The target is an RNA-binding protein, or possibly one domain of it, from an unclassified member of Candidatus Omnitrophota.

Target sequence: MTRKKGKKPEEIGLIISQVIKKLDTKTHGSIEEIVQAWHNAVEAKAISHTKPVAIKKNILTIEVDSSTWLYMLSLKKKNTLLKMQKALGKEKIKDIRFRMGEIM

The binder is an antibody Fv, with each chain numbered sequentially rather than by an antibody convention.

Starting design: VH: EVQLQQSGPELVQPGASVKISCKTSGYTDIIGSIHWVKQSHGKSLEWIGGIFVRSGRTSYKQSFKDKATLTVDKSSSTAYMELNSLTSEDSAVYYCATTSFDYWGQGTLVTVSA VL: DILLTQSPAILSVSPGERVSFSCRASQSVRFALHWFQQRINGSPRLLIEYINRSSSGIPSRFSGSGSGTDFTLTINSVESEDIADYYCQQRYQSPWTFGSGTKLEIK

Backbone model:
């Protein structure tokens, strides 16, 4: 007997997106500013393989859909972080964390 | 550098199914997902859905959820799209493309006969 | 679904002329607007990503601009090899959608 659950797996992804919106509004600027800064901090190909998904304790989490892209972005993390900090402020973004995910 | 090679044209009867392949080669470790696009004669491009290569998880345009089935075989680096219950409205060229749509297959013509 | 309206359906220009392609979205697609070229009997070819970023190997005569809902692809001096259909695409919101296309003809 299956119990009714409020959420399917795809709805869990939506919940994560909603958390970003909640956390972003007052302390870290708008999600638009974070997305813009990310787009300017990395090459165009990287944009398509990444998604900003959370900012917590001033650590920006980026999901990456390929282990090769995750590795390449990790190698460039220091320079990318500097660009993000120039755009958003050093106190708003302290670090970038990469993890595997699905980009849709 | 990345190349996508699709299976050849299909001539099929109404009600049948067809399975189109999309073999990837080159620096394939950078591919995160494969997407499928329909182009009917003289019409624009229509996104069907995509499949994440690592997990096999899919996303579909709602109108294609009961029409198309996407799969991937990691051992052969090949993505597949199966179209079921074919009608004349399914006659089109079907493309596969990579995550950012920077690499495309050559297209597969599917013709559903009367 | 986000509708992308391309206008005009056909552009007819002389070699060397500047031409612009219009793409309008039914709601904001933020930065996720891309442009493709498709020559007769060819696959689509990515030209411009994220409004204004050229894809690898694309001639500099192609450029993109716009924001939000209104986007433009420009060829600053048309060459005969540019005869093709041109499509915009949004990847901001699922389902991802393409515009209806604009055909470029050379007089």
């Amino acid at each position: 007997m299956t119990r009714k659950k409020g959420k399917k797996p795809e709805e869990i992804g939506l919940i994560i997106s909603q958390v970003i919106k909640k956390l972003d509004t007052k302390t870290h600027g708008s999600i638009e500013e974070i997305v813009q800064a990310w787009h300017n901090a990395v090459e165009a190909k990287a944009i398509s393989h990444t998604k900003p998904v959370a900012i917590k304790k001033n650590i920006l989490t980026i999901e990456v859909d390929s282990s090769t892209w995750l590795y390449m972005l990790s190698l460039k993390k220091k320079n990318t972080l500097l660009k993000m900090q120039k755009a958003l402020g050093k106190e708003k973004i302290k670090d970038i964390r990469f993890r595997m995910g699905e980009i849709m | 550098e990345v190349q996508l090679q699709q299976s050849g044209p299909e001539l099929v009867q109404p009600g049948a199914s067809v399975k189109i392949s999309c073999k990837t080669s080159g620096y394939t470790d950078i591919i995160g997902s494969i997407h499928w696009v329909k182009q009917s004669h003289g019409k624009s491009l229509e996104w069907i859905g995509g499949i994440f290569v690592r997990s096999g998880r899919t996303s579909y345009k709602q109108s294609f959820k009961d029409k198309a089935t996407l799969t991937v075989d990691k051992s052969s680096s090949t993505a597949y799209m199966e179209l079921n219950s074919l009608t004349s409205e399914d006659s089109a060229v079907y493309y596969c493309a990579t995550t950012s749509f920077d690499y495309w297959g050559q297209g597969t013509l599917v013709t559903v006969s009367a | 679904d986000i509708l992308l309206t391309q206008s005009p359906a056909i552009l007819s220009v002389s070699p060397g002329e500047r031409v612009s392609f219009s793409c309008r979205a039914s709601q904001s697609v933020r930065f996720a607007l891309h442009w493709f070229q498709q020559r007769i009997n060819g696959s689509p070819r990515l030209l411009i990503e994220y409004i204004n970023r050229s894809s690898s190997g694309i001639p500099s005569r192609f450029s993109g601009s716009g924001s939000g809902t209104d986007f433009t692809l420009t060829i600053n001096s048309v060459e005969s090899e540019d005869i093709a259909d041109y499509y915009c695409q949004q990847r901001y919101q699922s389902p991802w959608t393409f515009g209806s296309g604009t055909k470029l003809e050379i007089k």

The site spans a helical stretch from E32 to H49, a patch from D65 to T68, and the C-terminal residues M100 to M104. All structures and binding effects described here are computed, and none is measured.

## Step 1: I30N and S100Y

Heavy-chain I30N replaces a side chain resting on target T68, and heavy-chain S100Y one that grazes target K45 and S48. The change is predicted to hurt binding severely. No reliable pose emerges, so a lost nonpolar contact cannot be distinguished from crowding by tyrosine.

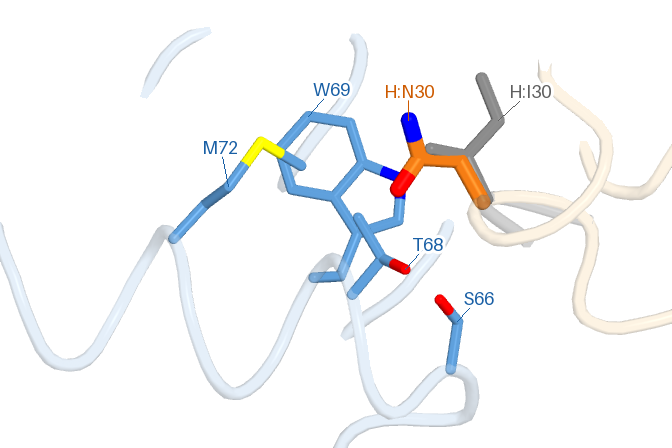
Heavy-chain I30N is overlaid on the earlier pose near target S66, T68 and W69, with the old side chain gray, the new one orange and target residues blue. The close-ups each come from a single predicted structure, whose polar contacts are dashed; some don't hold up in repeat predictions, and the text doesn't count them.

## Step 2: D29P, S55V and S100N

Heavy-chain D29P, S55V and S100N alter, respectively, a backbone hydrogen-bond partner of target S66 and T68, a hydrogen-bond partner of E102, and the serine near K45. Predicted binding falls sharply, and the complex cannot be placed with confidence. Proline lacks a backbone NH and valine a hydroxyl, so either could remove a polar anchor.

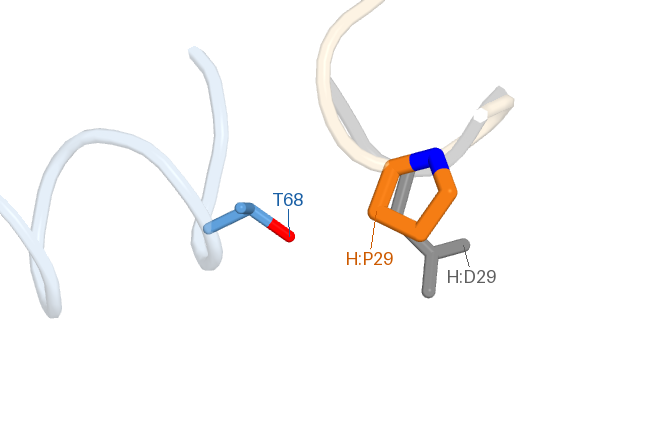
Heavy-chain D29P is overlaid on the earlier pose beside target T68.

## Step 3: D29E, S100T and F31Y

Heavy-chain D29E and S100T revisit those positions, while light-chain F31Y alters a ring lying against target Q36 and H39. The result is expected to be far inferior to the incumbent, again without a dependable pose. Every variant so far replaces heavy-chain S100, which may need to stay small, although it never changes alone.

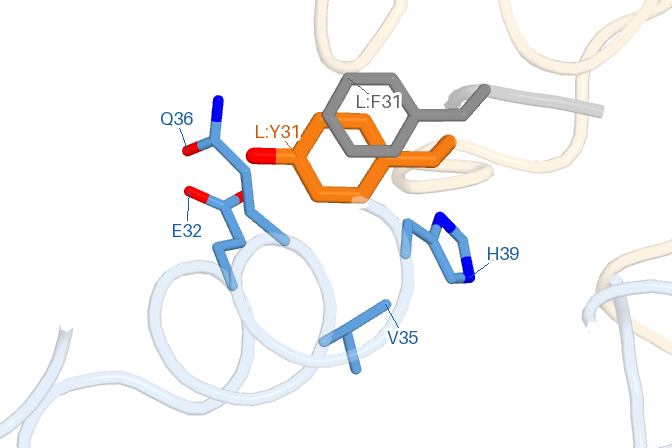
Light-chain F31Y is shown with target E32, V35, Q36 and H39.

## Step 4: G32P and S94L

Heavy-chain G32P replaces a glycine that skims target H49 and D65, and light-chain S94L a serine with no lasting contact. The pair helps predicted binding and is carried forward.

The proline settles against target D65, while the leucine makes no steady contact. Heavy-chain D29 trades its own backbone bond to T68 for hydrogen bonds to the target backbone at S67 and T68. Heavy-chain I30 and R54 leave target T68 and M100. Proline may stiffen CDR-H1 in a useful shape, though its effect is not isolated.

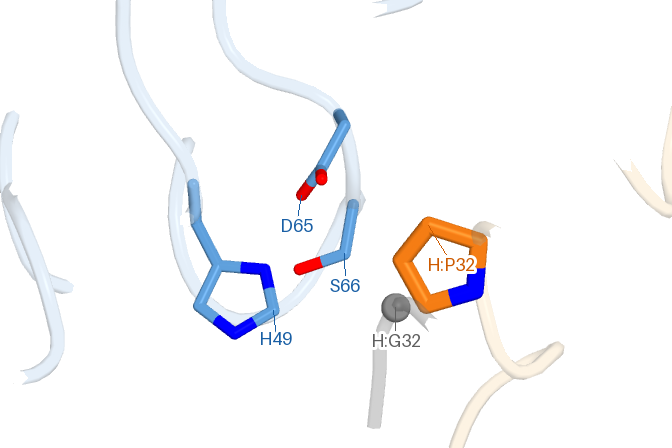
Heavy-chain G32P is shown with target H49, D65 and S66.

## Step 5: F52D, S55T and E49Q

Heavy-chain F52D replaces a ring covering target E102, I103 and M104, and heavy-chain S55T alters the hydrogen-bond partner of E102. Light-chain E49Q neutralizes a residue touching target A44 and salt-bridged to K45. Computed binding drops steeply, leaving no trustworthy pose. An aspartate beside E102 plausibly adds repulsion while removing nonpolar cover.

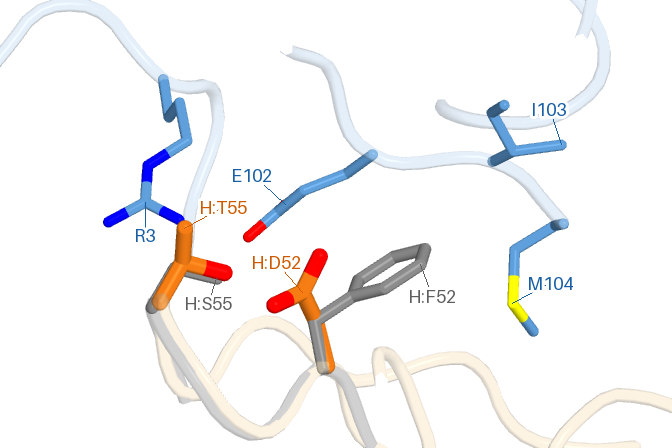
Heavy-chain F52D and S55T are overlaid on the earlier pose near target E102, I103 and M104.

## Step 6: D102S and F31Y

Heavy-chain D102S removes a salt-bridge partner of target K45, and light-chain F31Y again alters the ring against Q36 and H39. The model rates this binder below the incumbent. The serine loses touch with the target, the tyrosine keeps only H39, and light-chain Y50 loses its hydrogen bond to S48. Both the missing charge and the lost Q36 contact could contribute.

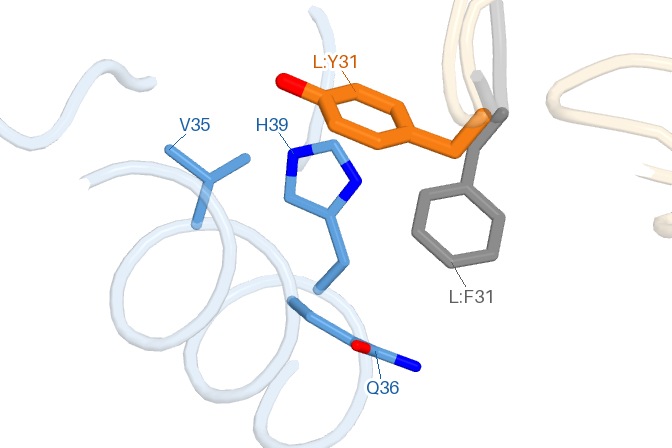
Light-chain F31Y is shown with target V35, Q36 and H39.

## Step 7: F31M and S55L

Light-chain F31M replaces the same ring, and light-chain S55L a serine without a steady partner. The change is predicted to hurt binding greatly. Methionine retains target H39 but not Q36, and leucine finds no partner. Heavy-chain D29 and W47 lose target S67 and M104, and light-chain Y50 its bond to S48, suggesting a disturbance across the interface.

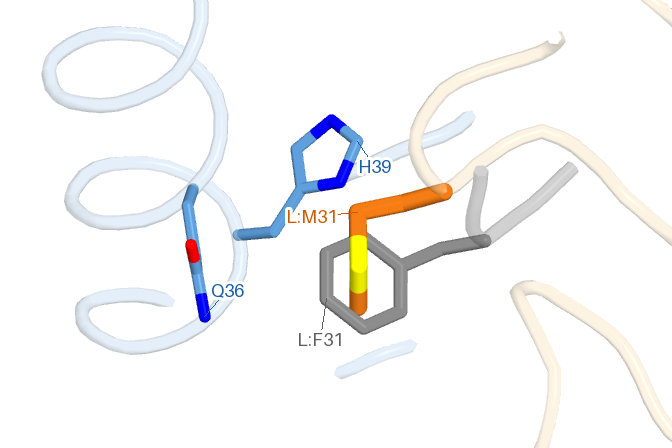
Light-chain F31M is shown with target Q36 and H39.

## Step 8: T99I and S55D

Heavy-chain T99I alters a residue resting on target H49, and light-chain S55D changes the unengaged serine. Predicted binding goes up, and this design becomes the incumbent.

The aspartate forms a salt bridge with target K45, while the isoleucine only brushes its neighbors. Heavy-chain S59 and light-chain L94 now reach target M104. The added charge pair and fuller enclosure of the methionine are both plausible causes.

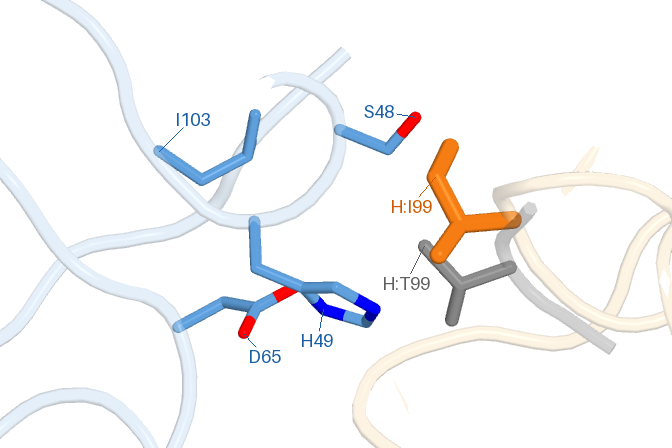
Heavy-chain T99I is shown with target S48, H49, D65 and I103.

## Step 9: S33T and F52I

Heavy-chain S33T changes a residue with no stable contact, and heavy-chain F52I the ring over target E102 to M104. The variant is predicted to be on par with the incumbent and is not kept.

Isoleucine holds E102 and M104 but releases I103, whose backbone now bonds to the threonine. Heavy-chain T33 and I99 gain contact with M104 as heavy-chain W47 loses it. Neighbors apparently compensate for the smaller hydrophobic side chain.

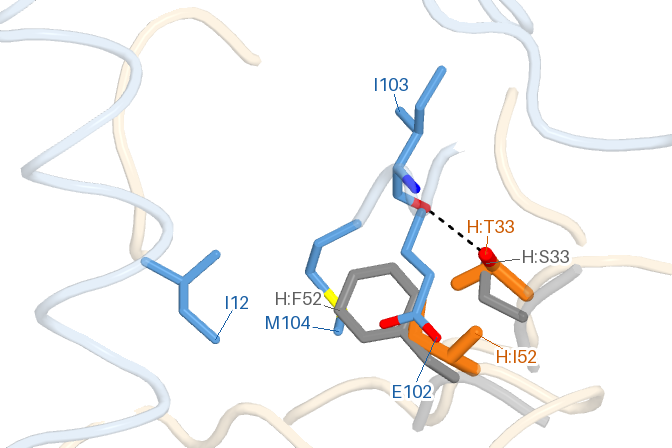
Heavy-chain F52I and S33T are shown with target E102, I103 and M104.

## Step 10: I31V, A32D and E49M

Heavy-chain I31V and light-chain A32D alter residues without steady contacts. Light-chain E49M replaces the glutamate lying against target A44 and salt-bridged to K45. Together they help modelled binding, and all are retained.

The pose shifts, and light-chain Y50 gains a hydrogen bond to the backbone of target S48. Methionine keeps contact with A44 and K45, while the other new residues remain unengaged. With heavy-chain D102 and light-chain D55 already pairing with K45, a nonpolar neighbor may suit it better than another acid.

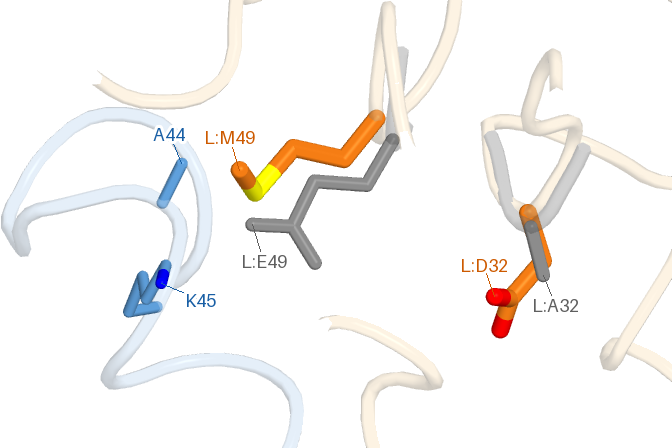
Light-chain E49M and A32D are shown with target A44 and K45.

## Step 11: F52N and M49E

Heavy-chain F52N replaces the ring over target E102 to M104, and light-chain M49E returns glutamate to the position against A44 and K45. Predicted binding goes down markedly.

The salt bridge returns, but asparagine touches only E102. In the shifted pose, heavy-chain D29 loses its bonds to target S67 and T68, and heavy-chain S59 leaves M104. The regained charge pair apparently cannot offset these losses.

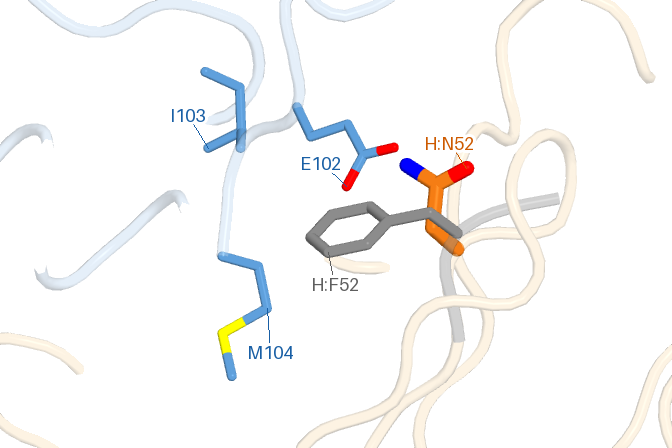
Heavy-chain F52N is shown with target E102, I103 and M104.

## Step 12: P32G, F52N and R91K

Heavy-chain P32G removes the proline against target D65, heavy-chain F52N is repeated, and light-chain R91K alters a residue now only skimming S48. The binder is expected to be inferior to the incumbent.

Lysine hydrogen-bonds to S48, but glycine scarcely reaches D65 and asparagine again holds only E102. The pose moves, and heavy-chain D29 reverts to bonding with T68 through its own backbone. The decline is milder than in step 11, so F52N alone may not explain that larger fall.

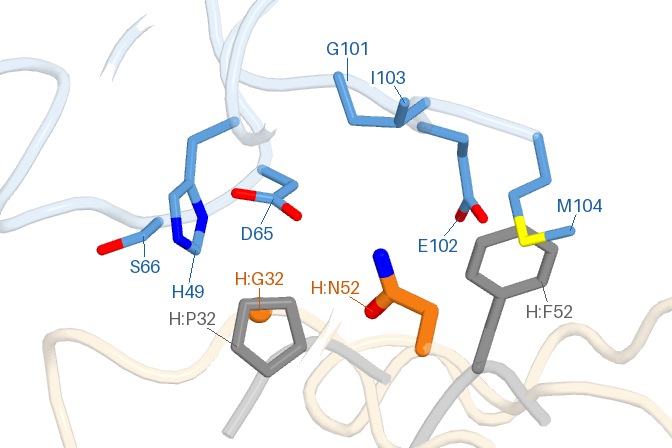
Heavy-chain F52N and P32G are shown with target H49, D65, S66 and E102 to M104.

## Step 13: T58N, Y50F and L94V

Heavy-chain T58N changes an unengaged residue, and light-chain L94V shortens one touching target M104. Light-chain Y50F alters a ring that lies against H39 and I47 and bonds to the S48 backbone. The change is about neutral for predicted binding, and the incumbent stands.

Asparagine stays unengaged and valine only grazes M104. Phenylalanine keeps H39 and I47 without the hydrogen bond, suggesting that the ring matters more than the hydroxyl.

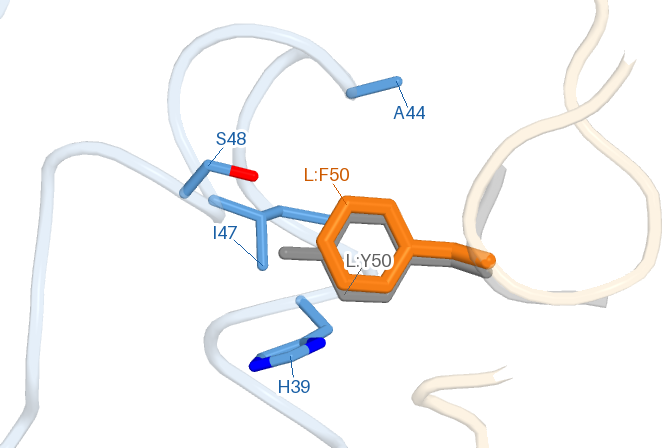
Light-chain Y50F is shown with target H39, A44, I47 and S48.

## Step 14: P32K and Y50Q

Heavy-chain P32K replaces the proline at target D65, and light-chain Y50Q the ring against H39 and I47. Computed binding falls heavily, and no credible pose remains. Lysine could in principle pair with D65, but lost loop rigidity or lost aromatic packing may outweigh that.

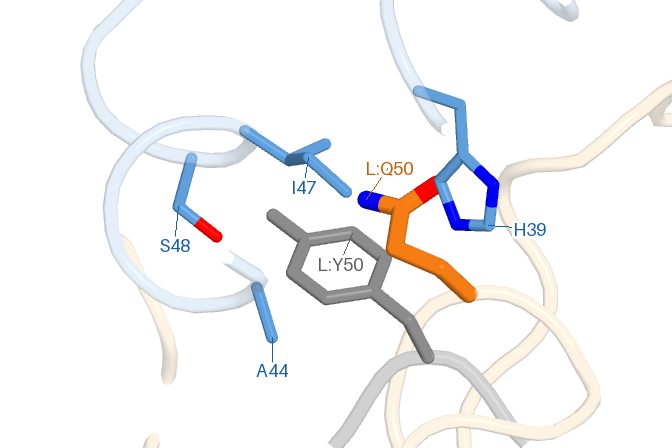
Light-chain Y50Q is shown with target H39, A44, I47 and S48.

## Step 15: Y27R, P32L and S59N

Heavy-chain Y27R, P32L and S59N alter residues that respectively graze target H49, rest on D65 and touch M104. The prediction places this binder far below the incumbent.

Arginine brushes T68, leucine contacts D65 and S66, and asparagine keeps M104. Yet the pose shifts and heavy-chain D29 loses its bonds to S67 and T68, suggesting that loop shape matters more than contact with D65.

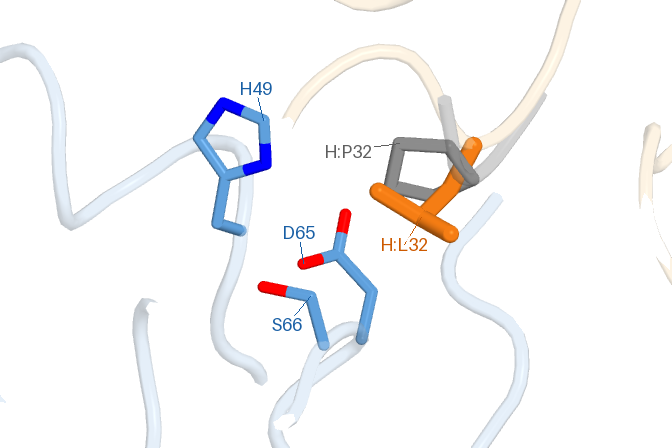
Heavy-chain P32L is shown with target H49, D65 and S66.

## Step 16: D102T, Y103E and Y50V

Heavy-chain D102T and Y103E replace a salt-bridge partner and a slight contact of target K45. Light-chain Y50V replaces the ring at H39, I47 and S48. The change hurts predicted binding. Neither new heavy-chain residue engages the target, and valine keeps only I47. The relocated acid seems unable to stand in for the aspartate, and valine is probably too short to reach H39.

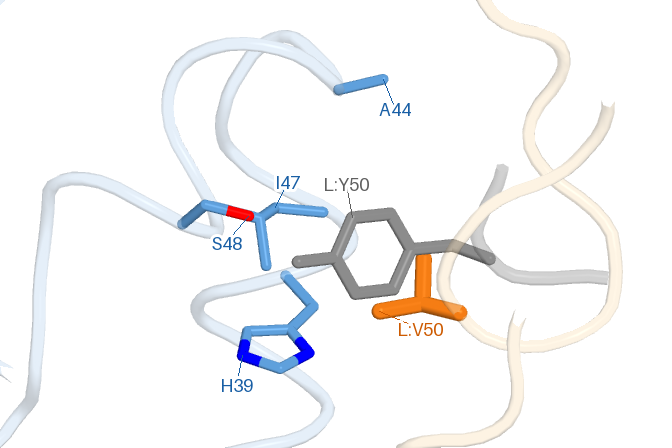
Light-chain Y50V is shown with target H39, A44, I47 and S48.

## Step 17: P32G, D55S and L94S

Heavy-chain P32G and light-chain D55S and L94S restore starting residues at positions contacting target D65, K45 and M104, respectively. Modelled binding goes down.

Glycine only skims D65, and both serines disengage. As the pose shifts, heavy-chain D29 loses its bonds to target S67 and T68, and light-chain R30 its packing against E32. This supports the value of the earlier substitutions as a group.

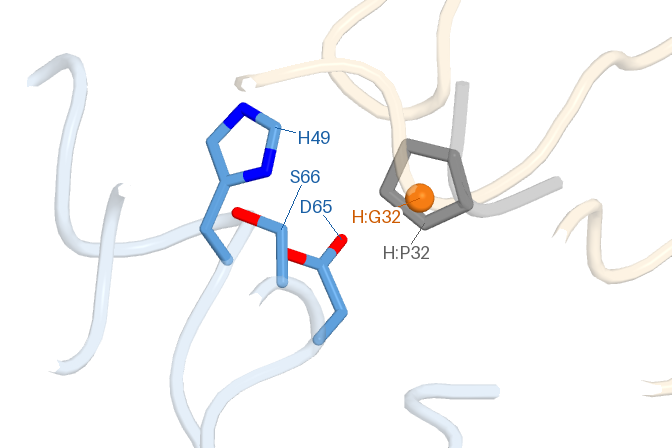
Heavy-chain P32G is shown with target H49, D65 and S66.

## Step 18: S55N, R53L and Y92W

Heavy-chain S55N alters the hydrogen-bond partner of target E102, and light-chain Y92W an unengaged residue. Light-chain R53L replaces an arginine that touches A44 and bonds to the backbone of H39 and V42. The binder is predicted to be much inferior to the incumbent.

Asparagine preserves the E102 bond and tryptophan grazes target I16, but leucine cannot make the arginine's hydrogen bonds. Their loss may drive the accompanying shift in pose, which separates heavy-chain D29 from its S67 and T68 bonds.

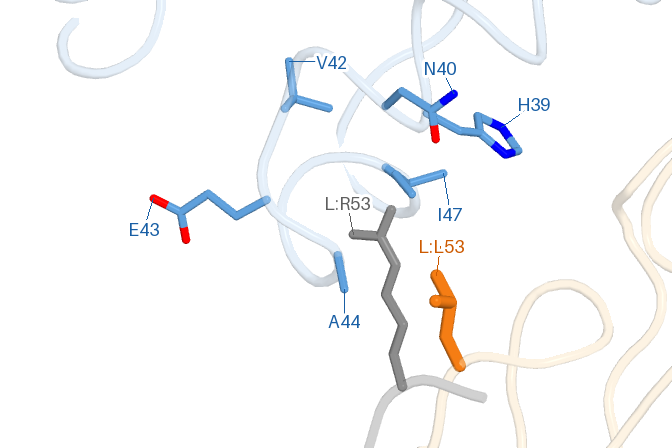
Light-chain R53L is shown with target H39, V42, A44 and I47.

## The resulting design

The best design is that of step 10, carrying heavy-chain I31V, G32P and T99I and light-chain A32D, E49M, S55D and S94L. Its interface is modelled with confidence, and its predicted binding is far better than that of the starting design.

Final design: VH: EVQLQQSGPELVQPGASVKISCKTSGYTDIVPSIHWVKQSHGKSLEWIGGIFVRSGRTSYKQSFKDKATLTVDKSSSTAYMELNSLTSEDSAVYYCATISFDYWGQGTLVTVSA VL: DILLTQSPAILSVSPGERVSFSCRASQSVRFDLHWFQQRINGSPRLLIMYINRSDSGIPSRFSGSGSGTDFTLTINSVESEDIADYYCQQRYQLPWTFGSGTKLEIK

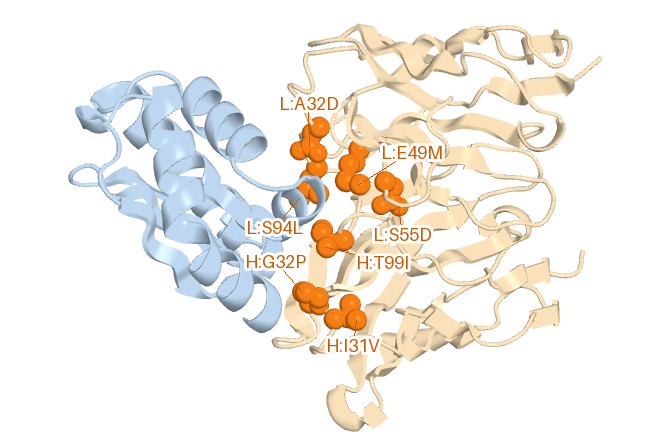
The final complex is shown with the target pale blue, the binder pale orange and the side chains that differ from the start as orange spheres.

Because substitutions come in groups, each preference is an inference. At the target's C-terminus, the predictions favor enclosing M104 with heavy-chain H35, W47 and S59 and light-chain L94 and W96, together with a hydrophobic residue at heavy-chain 52. Target E102 is met by a hydrogen-bond donor at heavy-chain 55 and a positive charge at 57. Near target D65 to T68, they favor proline at heavy-chain 32, with heavy-chain D29 bonding to the target backbone.

Along the helical stretch, target K45 is best served by aspartates at heavy-chain 102 and light-chain 55, with methionine at light-chain 49. The predictions also favor an aromatic ring at light-chain 50 against H39 and I47, phenylalanine at light-chain 31 beside Q36, and arginines at light-chain 30 and 53 for E32 and the backbone of H39 and V42. They disfavor polar residues at heavy-chain 52, nonaromatic ones at light-chain 50, removal of either aspartate at K45, replacement of heavy-chain P32 and, less certainly, enlargement of heavy-chain S100.